Side-chain swaps in a minibinder against YokI

The binder covers a mostly helical surface of YokI, a putative ribonuclease from Gammaproteobacteria, where aromatic and aliphatic side chains lie among polar and charged ones.

Target sequence: MPEAACYLSPDPLGLAGGVNPYSYVHNPANWVDPLGLTGCPVKEFDIVPYRPTTSPLENHHGVLDIWMAKNVPEYGGKYPKNSPTIALSKDAHDATKSTYRDWLREKTGKPVGGKIDWNNISNREMHKLTEKMFDSANVPQVNRGAYYRALNQYLYSGSFDPVKF

Starting minibinder, 89 residues: KKELIRRLKEFFKRLNSKYRGEPVSKEDFKEMVKGLEKIFGRSFSSSELSEFRSIFNELDDDGKGLSSSEYGFFLNYMFRALERIAKRL

Predicted structure:
Amino acid sequence: MPEAACYLSPDPLGLAGGVNPYSYVHNPANWVDPLGLTGCPVKEFDIVPYRPTTSPLENHHGVLDIWMAKNVPEYGGKYPKNSPTIALSKDAHDATKSTYRDWLREKTGKPVGGKIDWNNISNREMHKLTEKMFDSANVPQVNRGAYYRALNQYLYSGSFDPVKF
Amino acid sequence: KKELIRRLKEFFKRLNSKYRGEPVSKEDFKEMVKGLEKIFGRSFSSSELSEFRSIFNELDDDGKGLSSSEYGFFLNYMFRALERIAKRL
Repeated sequence: MPEAACYLSPDPLGLAGGVNPYSYVHNPANWVDPLGLTGCPVKEFDIVPYRPTTSPLENHHGVLDIWMAKNVPEYGGKYPKNSPTIALSKDAHDATKSTYRDWLREKTGKPVGGKIDWNNISNREMHKLTEKMFDSANVPQVNRGAYYRALNQYLYSGSFDPVKF
Repeated sequence: KKELIRRLKEFFKRLNSKYRGEPVSKEDFKEMVKGLEKIFGRSFSSSELSEFRSIFNELDDDGKGLSSSEYGFFLNYMFRALERIAKRL
């Protein structure tokens, strides 16, 4: 039941549209989330800033935050609030973490507590890990493309245009 | 140089903003390299060109050009390589 206005009852629209502008909703007293109308709820696989968190979905850094922080000066250090993320369900995000832990064990040869020299992890290896994590979360290709474009926009400009699906 | 880095950023912003999801061919890559040589004001060395081709070829799994996800990573790799080259000057 797609809803153009986030809160409205099901409606004849049945549309899923890329959409536009916000309108500020007004009523702060004692409500149902009127801000939901101005910043429609984040949906799975939307591309959003790491913070603030505005939904129960979890914001996953597709390319590992620590690798970017260590290797890409334009990224802005660890966990930049403006950095692009992809919104995942808890189960999908947990799957990415499991994939990451497997990669860590393989890389370090240790079951836990292994250390990575992030400067020695190549772009190619990081791309492969990024894609494995997306695979485990079942991220569609179109959303991966949007994520990479948002990341590049962020690196060149210090900000990016969020992408709603 | 600051100006060179600024021009590189603008170039890559344009590439990123114009991309519509179509496959990125080897010919598109060659045209990109020509544009970058104009920005640098020189031809790239064989070593530099080899690095750029390696980045493209490594991501072009099927030989039919870069897909959307491959192109996204390609732009990141290329920008970082060019930034290193620019900072050595």

All structures and binding outcomes here come from computation, and none has been measured. Each design is made from the best one so far, called the reference, and compared with it. Swaps always refer to binder residues and carry forward only when their design becomes the reference.

Problem: What does F79I, in helix 4, do to the starting design?

Solution: It is predicted to impair binding. Binder F79 rests against target Y156, whereas the isoleucine design cannot be placed reliably on the target. A flat ring may suit that tyrosine better than a smaller side chain does.

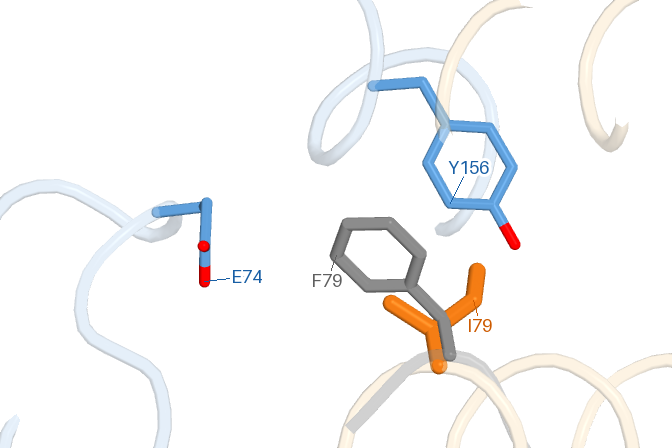
F79I laid onto the earlier pose near target E74 and Y156, with the old side chain gray, the new one orange and target residues blue. Dashes in these pictures mark polar contacts in a single prediction; some don't hold up in repeat predictions, and the text doesn't count them.

Problem: How does L75Y, also in helix 4, fare?

Solution: It ranks lower. Binder L75 only grazes target N152 and Y156, and with tyrosine the binding geometry becomes uncertain. Such light contacts do not explain the loss.

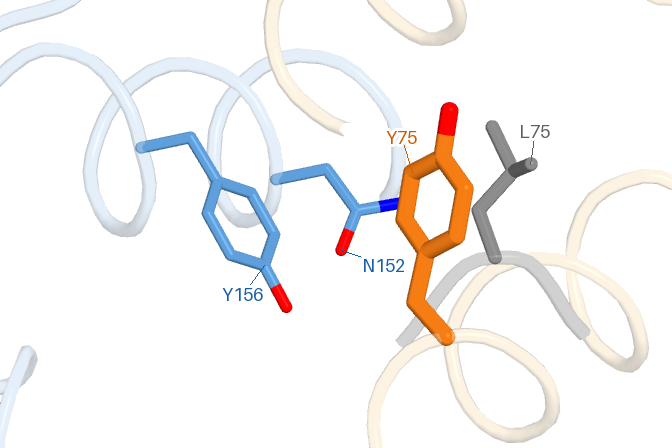
L75Y beside target N152 and Y156.

Problem: What if helix 4 takes F73L and Y77W together?

Solution: The pair underperforms in silico. Binder F73 nestles among target V63, M126, H127, T130 and Y148, while binder Y77 hydrogen-bonds to the backbone of target N123 and R124. The variant yields no dependable complex, and neither swap can be blamed alone.

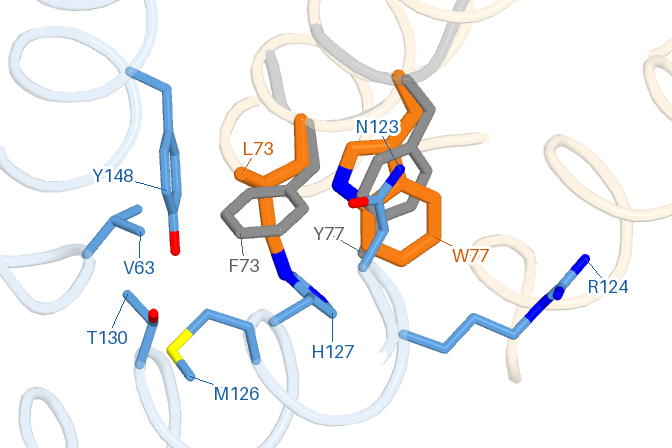
F73L and Y77W with target V63, N123, R124, M126, H127, T130 and Y148.

Problem: What comes of adding a hydroxyl in helix 1 through F12Y?

Solution: The swap is predicted to be deleterious. Binder F12 leans on target Y156, and the variant has no trustworthy placement. The hydroxyl may be hard to accommodate at this aromatic contact.

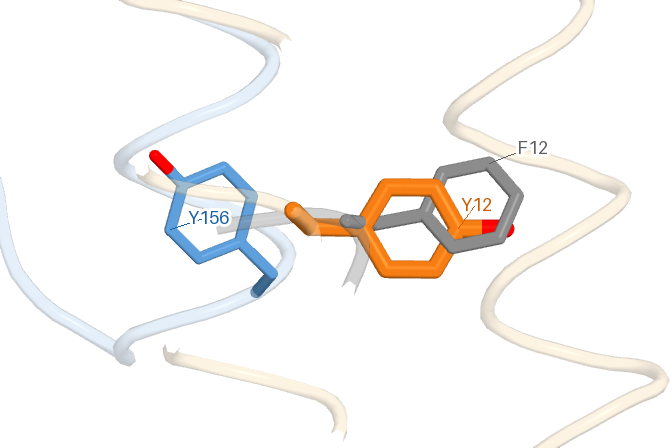
F12Y next to target Y156.

Problem: How does S68D, a negative charge in helix 4, compare?

Solution: It ranks higher and becomes the reference. Serine only brushes target G145 and R149, but aspartate forms a salt bridge with R149, the likely source of the gain. Elsewhere, binder N16 gains a hydrogen bond to target N152, while binder F73 and R80 lose links to target T130 and N123, respectively.

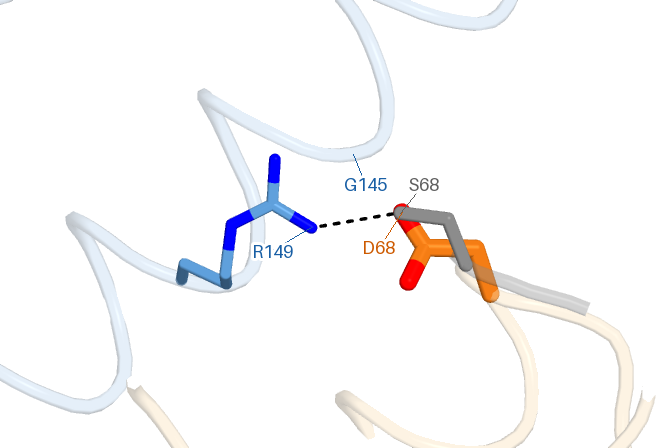
S68D with target G145 and R149.

Problem: What happens when Y77V shrinks a side chain in helix 4?

Solution: Binding is predicted to improve, and this design is the new reference. Valine touches target N123 just as tyrosine does, and binder E58 now hydrogen-bonds to that asparagine's backbone and side chain. Removing the ring plausibly lets the glutamate approach.

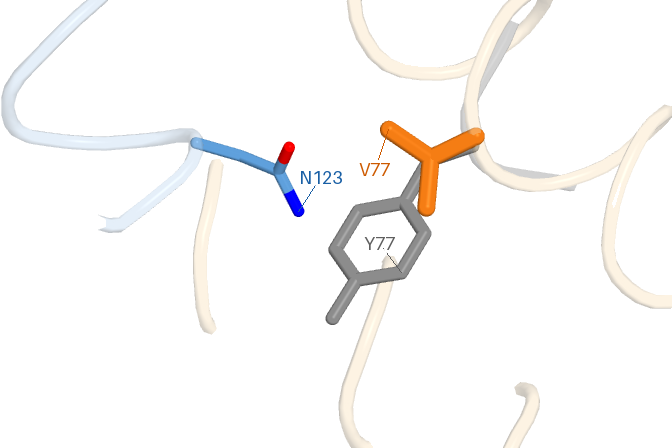
Y77V beside target N123.

Problem: Where does the helix 4 pair D68K and F73Y rank?

Solution: Far lower, with no reliable arrangement of the complex. Lysine puts a positive charge where aspartate pairs with target R149. Tyrosine adds a hydroxyl to a ring surrounded by target V63, W67, M126, H127 and Y148. Charge repulsion, burial of a polar group or both could be responsible.

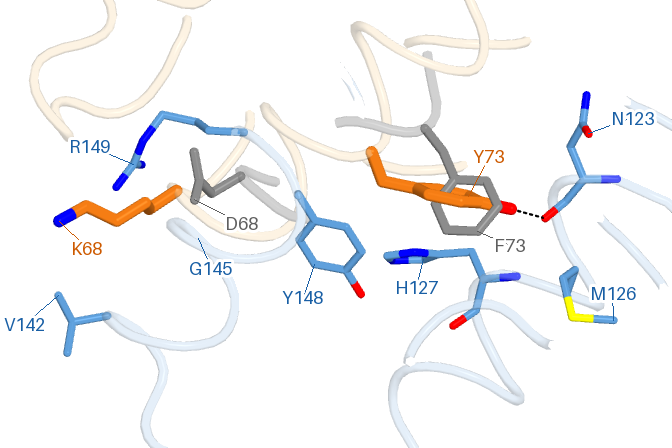
D68K and F73Y among target residues including M126, H127, Y148 and R149.

Problem: Does K13L, in helix 1, change the ranking?

Solution: It is predicted to be neutral, so lysine stays. Both side chains lie against target Y156, and leucine trades a hydrogen bond to target S157 for contact with target Q153. The exchange seems roughly even.

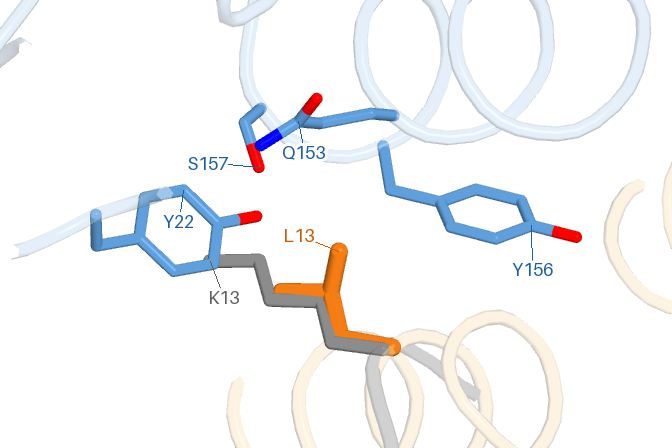
K13L with target Y22, Q153, Y156 and S157.

Problem: What does the extra methyl of S69T do in helix 4?

Solution: The design ranks about level, and the reference stands. Threonine preserves serine's hydrogen bond to target H127 and its contact with Y148, while other packing shifts from H127 to target E131. The shared hydroxyl probably explains the tolerance.

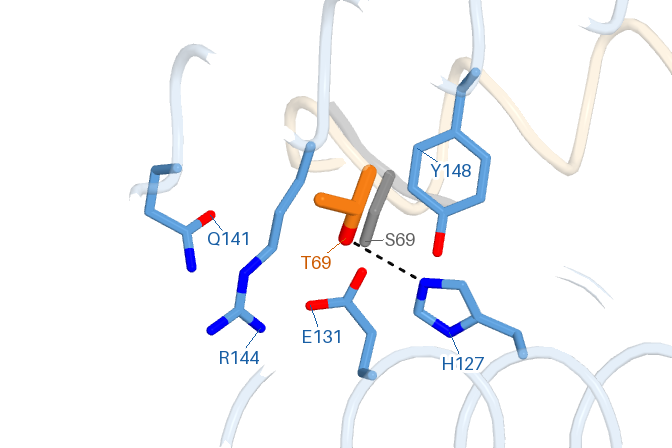
S69T with target H127, E131, Q141, R144 and Y148.

Problem: How does F73L behave on its own?

Solution: It underperforms the reference in silico. Phenylalanine reaches target V63, W67, M126, H127 and Y148, but leucine keeps only H127. Binder D61, L75 and R80 also lose hydrogen bonds to the target. Leucine's short, forked shape apparently fits this site poorly.

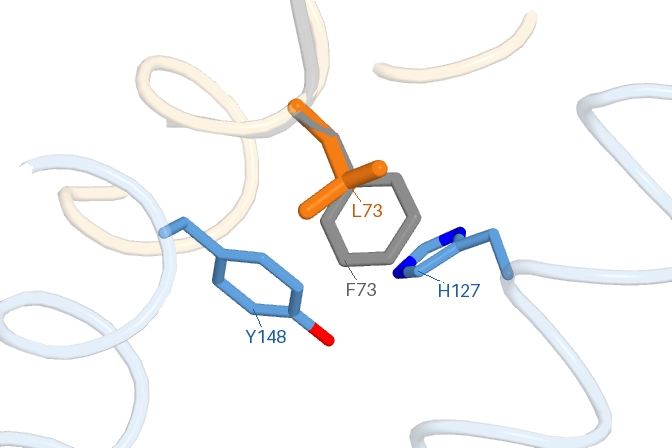
F73L near target H127 and Y148, with the old binder laid onto the new pose.

Problem: What follows from N76M, in the middle of helix 4?

Solution: A large predicted improvement in binding, which makes this the reference. Asparagine touches only target L155, whereas methionine extends to target W67 and M68 as well. A long, flexible, nonpolar chain likely complements this hydrophobic patch much better than a short amide.

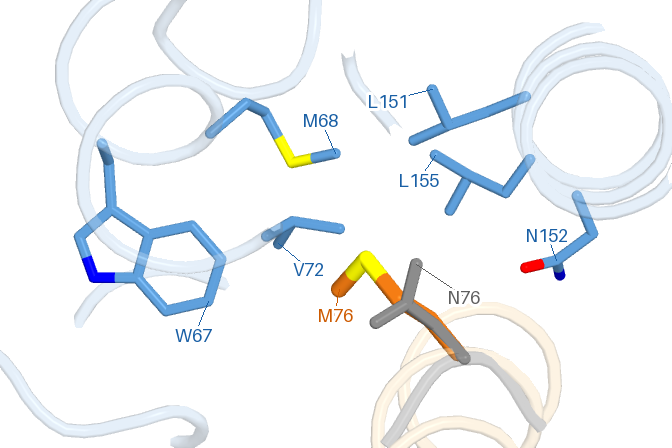
N76M amid target W67, M68, V72, L151, N152 and L155.

Problem: What is the effect of L59A in helix 3 combined with F79S in helix 4?

Solution: It is predicted to be strongly deleterious. Alanine gives up leucine's contact with target N123, and neighboring binder E58 loses its hydrogen bonds to that residue. Serine still meets target Y156 but offers much less surface than phenylalanine. Either truncation could account for the drop.

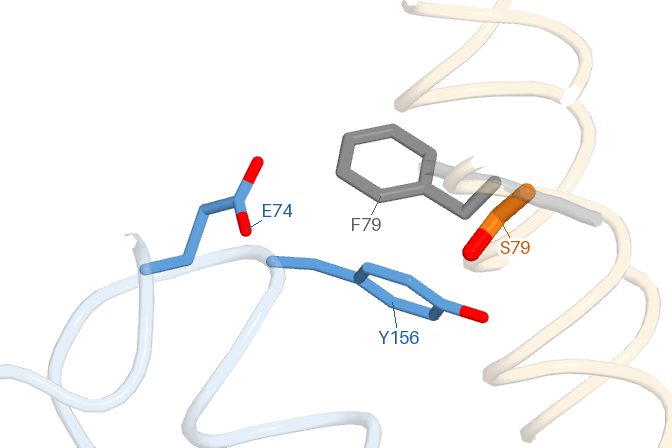
F79S with target E74 and Y156.

Problem: Does lengthening an acidic loop residue through D61E matter?

Solution: The design performs about the same in silico and is set aside. Aspartate forms salt bridges with target R124 and K128, while glutamate retains only the K128 pairing. Binder R80 gains contact with target P73, which may compensate.

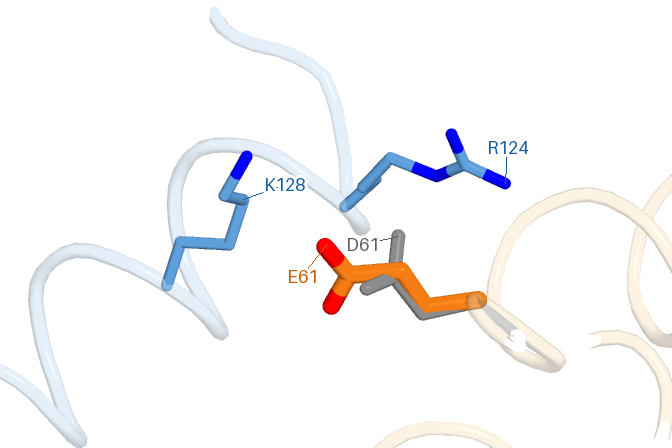
D61E beside target R124 and K128.

Problem: How does V77P fare in helix 4?

Solution: It is predicted to be neutral, and valine remains. Proline often disturbs helices, yet here it keeps the contact with target N123, and binder L59 picks up target H127. A compact side chain seems sufficient at this position.

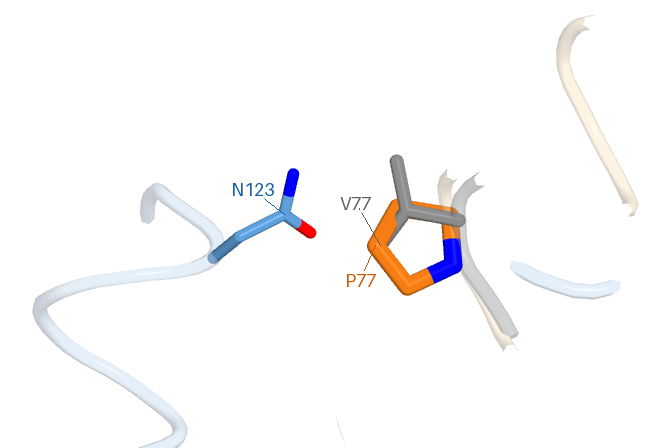
V77P next to target N123.

Problem: What about a ring in helix 4, by way of S69Y?

Solution: That design ranks far lower. Tyrosine adds contacts with target Q141 and R144 but forfeits serine's hydrogen bond to target H127, and binder E58 loses its hydrogen bonds to target N123. The bulk probably displaces well-placed polar groups, so touching more of the target need not help.

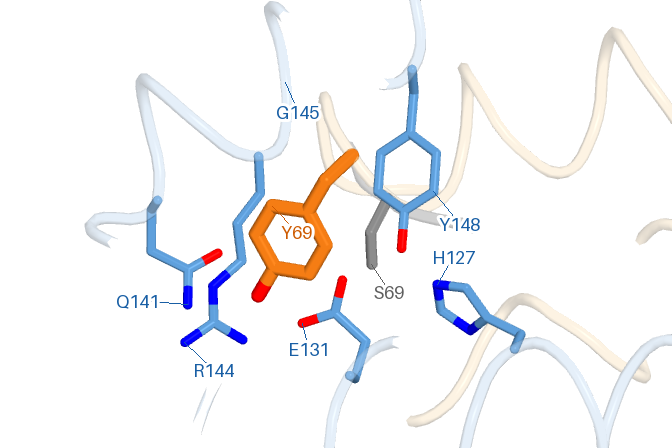
S69Y with target H127, E131, Q141, R144, G145 and Y148.

Problem: What do F73M and E83M do together in helix 4?

Solution: They outperform the reference in silico, and both carry forward. Binder E83 sits near the like-charged target E74, and methionine turns that encounter into a packing contact. Binder M73 keeps target M126, H127 and Y148 but lets go of V63, W67 and N123. Relief of repulsion is a plausible reason for the gain, although neither swap is tested alone.

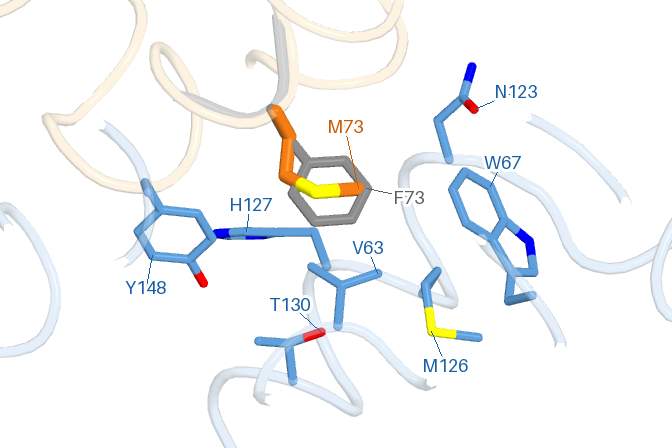
F73M among target V63, W67, N123, M126, H127, T130 and Y148.

Problem: How do S69R and R80F, both in helix 4, compare?

Solution: Together they are predicted to impair binding severely. The new arginine forms a salt bridge with target E131 and a hydrogen bond to Q141, but loses the bond to H127 and approaches the target's positive R144. Phenylalanine lies along target N71, V72 and P73, yet cannot replace binder R80's hydrogen bond to the N71 backbone. Binder E58 also parts from target N123. The lost hydrogen bonds may outweigh the new contacts, with each swap's share unknown.

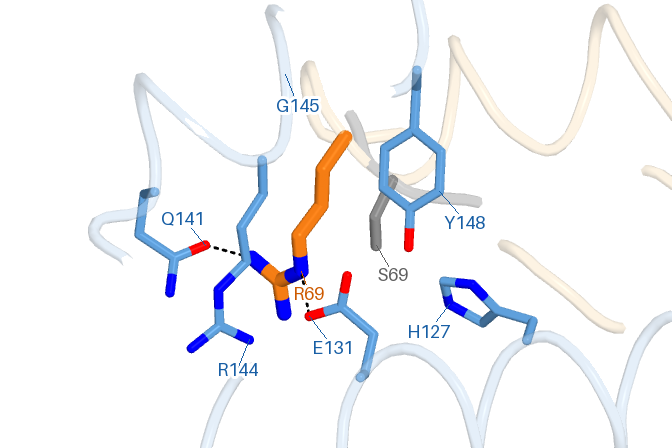
S69R with target H127, E131, Q141, R144, G145 and Y148.

Problem: Where does M76H, in helix 4, place the design?

Solution: It ranks far below the reference. Histidine still meets target W67, M68, V72 and L155, but the hydrogen bond from this position's backbone to target N152 disappears, and binder M73, F79 and M83 lose touch with target Y148, L155 and E74, respectively. Like asparagine, histidine is probably too polar for this patch.

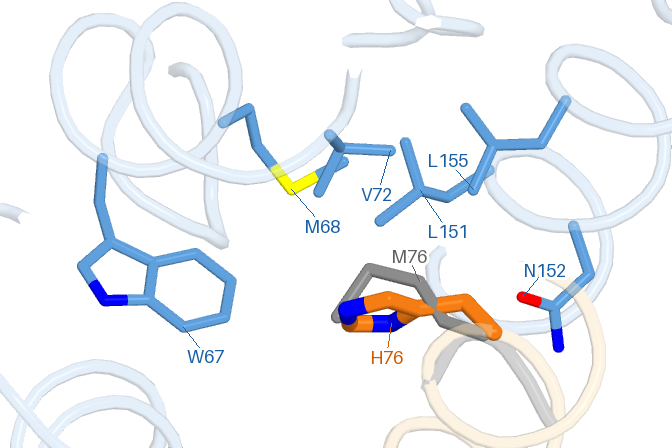
M76H amid target W67, M68, V72, L151, N152 and L155.

The best design overall carries S68D, F73M, N76M, Y77V and E83M. It ranks far higher than the start, and its interface is predicted with confidence.

Final sequence: KKELIRRLKEFFKRLNSKYRGEPVSKEDFKEMVKGLEKIFGRSFSSSELSEFRSIFNELDDDGKGLSDSEYGMFLMVMFRALMRIAKRL

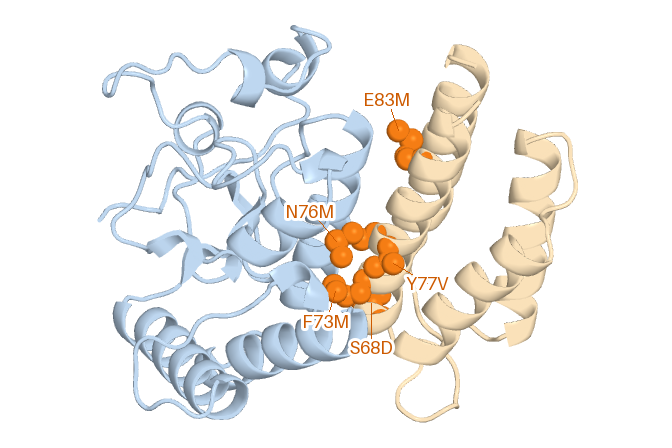
The final complex, with the target pale blue, the binder pale orange and side chains that differ from the start as orange spheres.

What, then, does this target want? The predictions favor an interface carried by binder helix 4, above all with a flexible nonpolar side chain at position 76 against target W67, M68, V72 and L155. They favor phenylalanine at binder positions 12 and 79 against target Y156, and at 73 a nonpolar residue that spans target M126, H127 and Y148. Methionine serves there when accompanied by methionine at binder position 83, opposite target E74.

Around this core, the favored binder has an acid at 68 for target R149, a small hydroxyl-bearing residue at 69 for target H127, and a compact residue at 77 beside target N123. It retains E58, an acid at 61 and R80, which meet target N123, K128 and the N71 backbone, respectively.

The predictions argue against polar residues at binder position 76, bulk at 69, leucine at 73, smaller side chains at 79 and tyrosine at 12 or 75. Placing like charges opposite target R149, R144 or E74 also looks unfavorable, though that evidence comes only from paired swaps.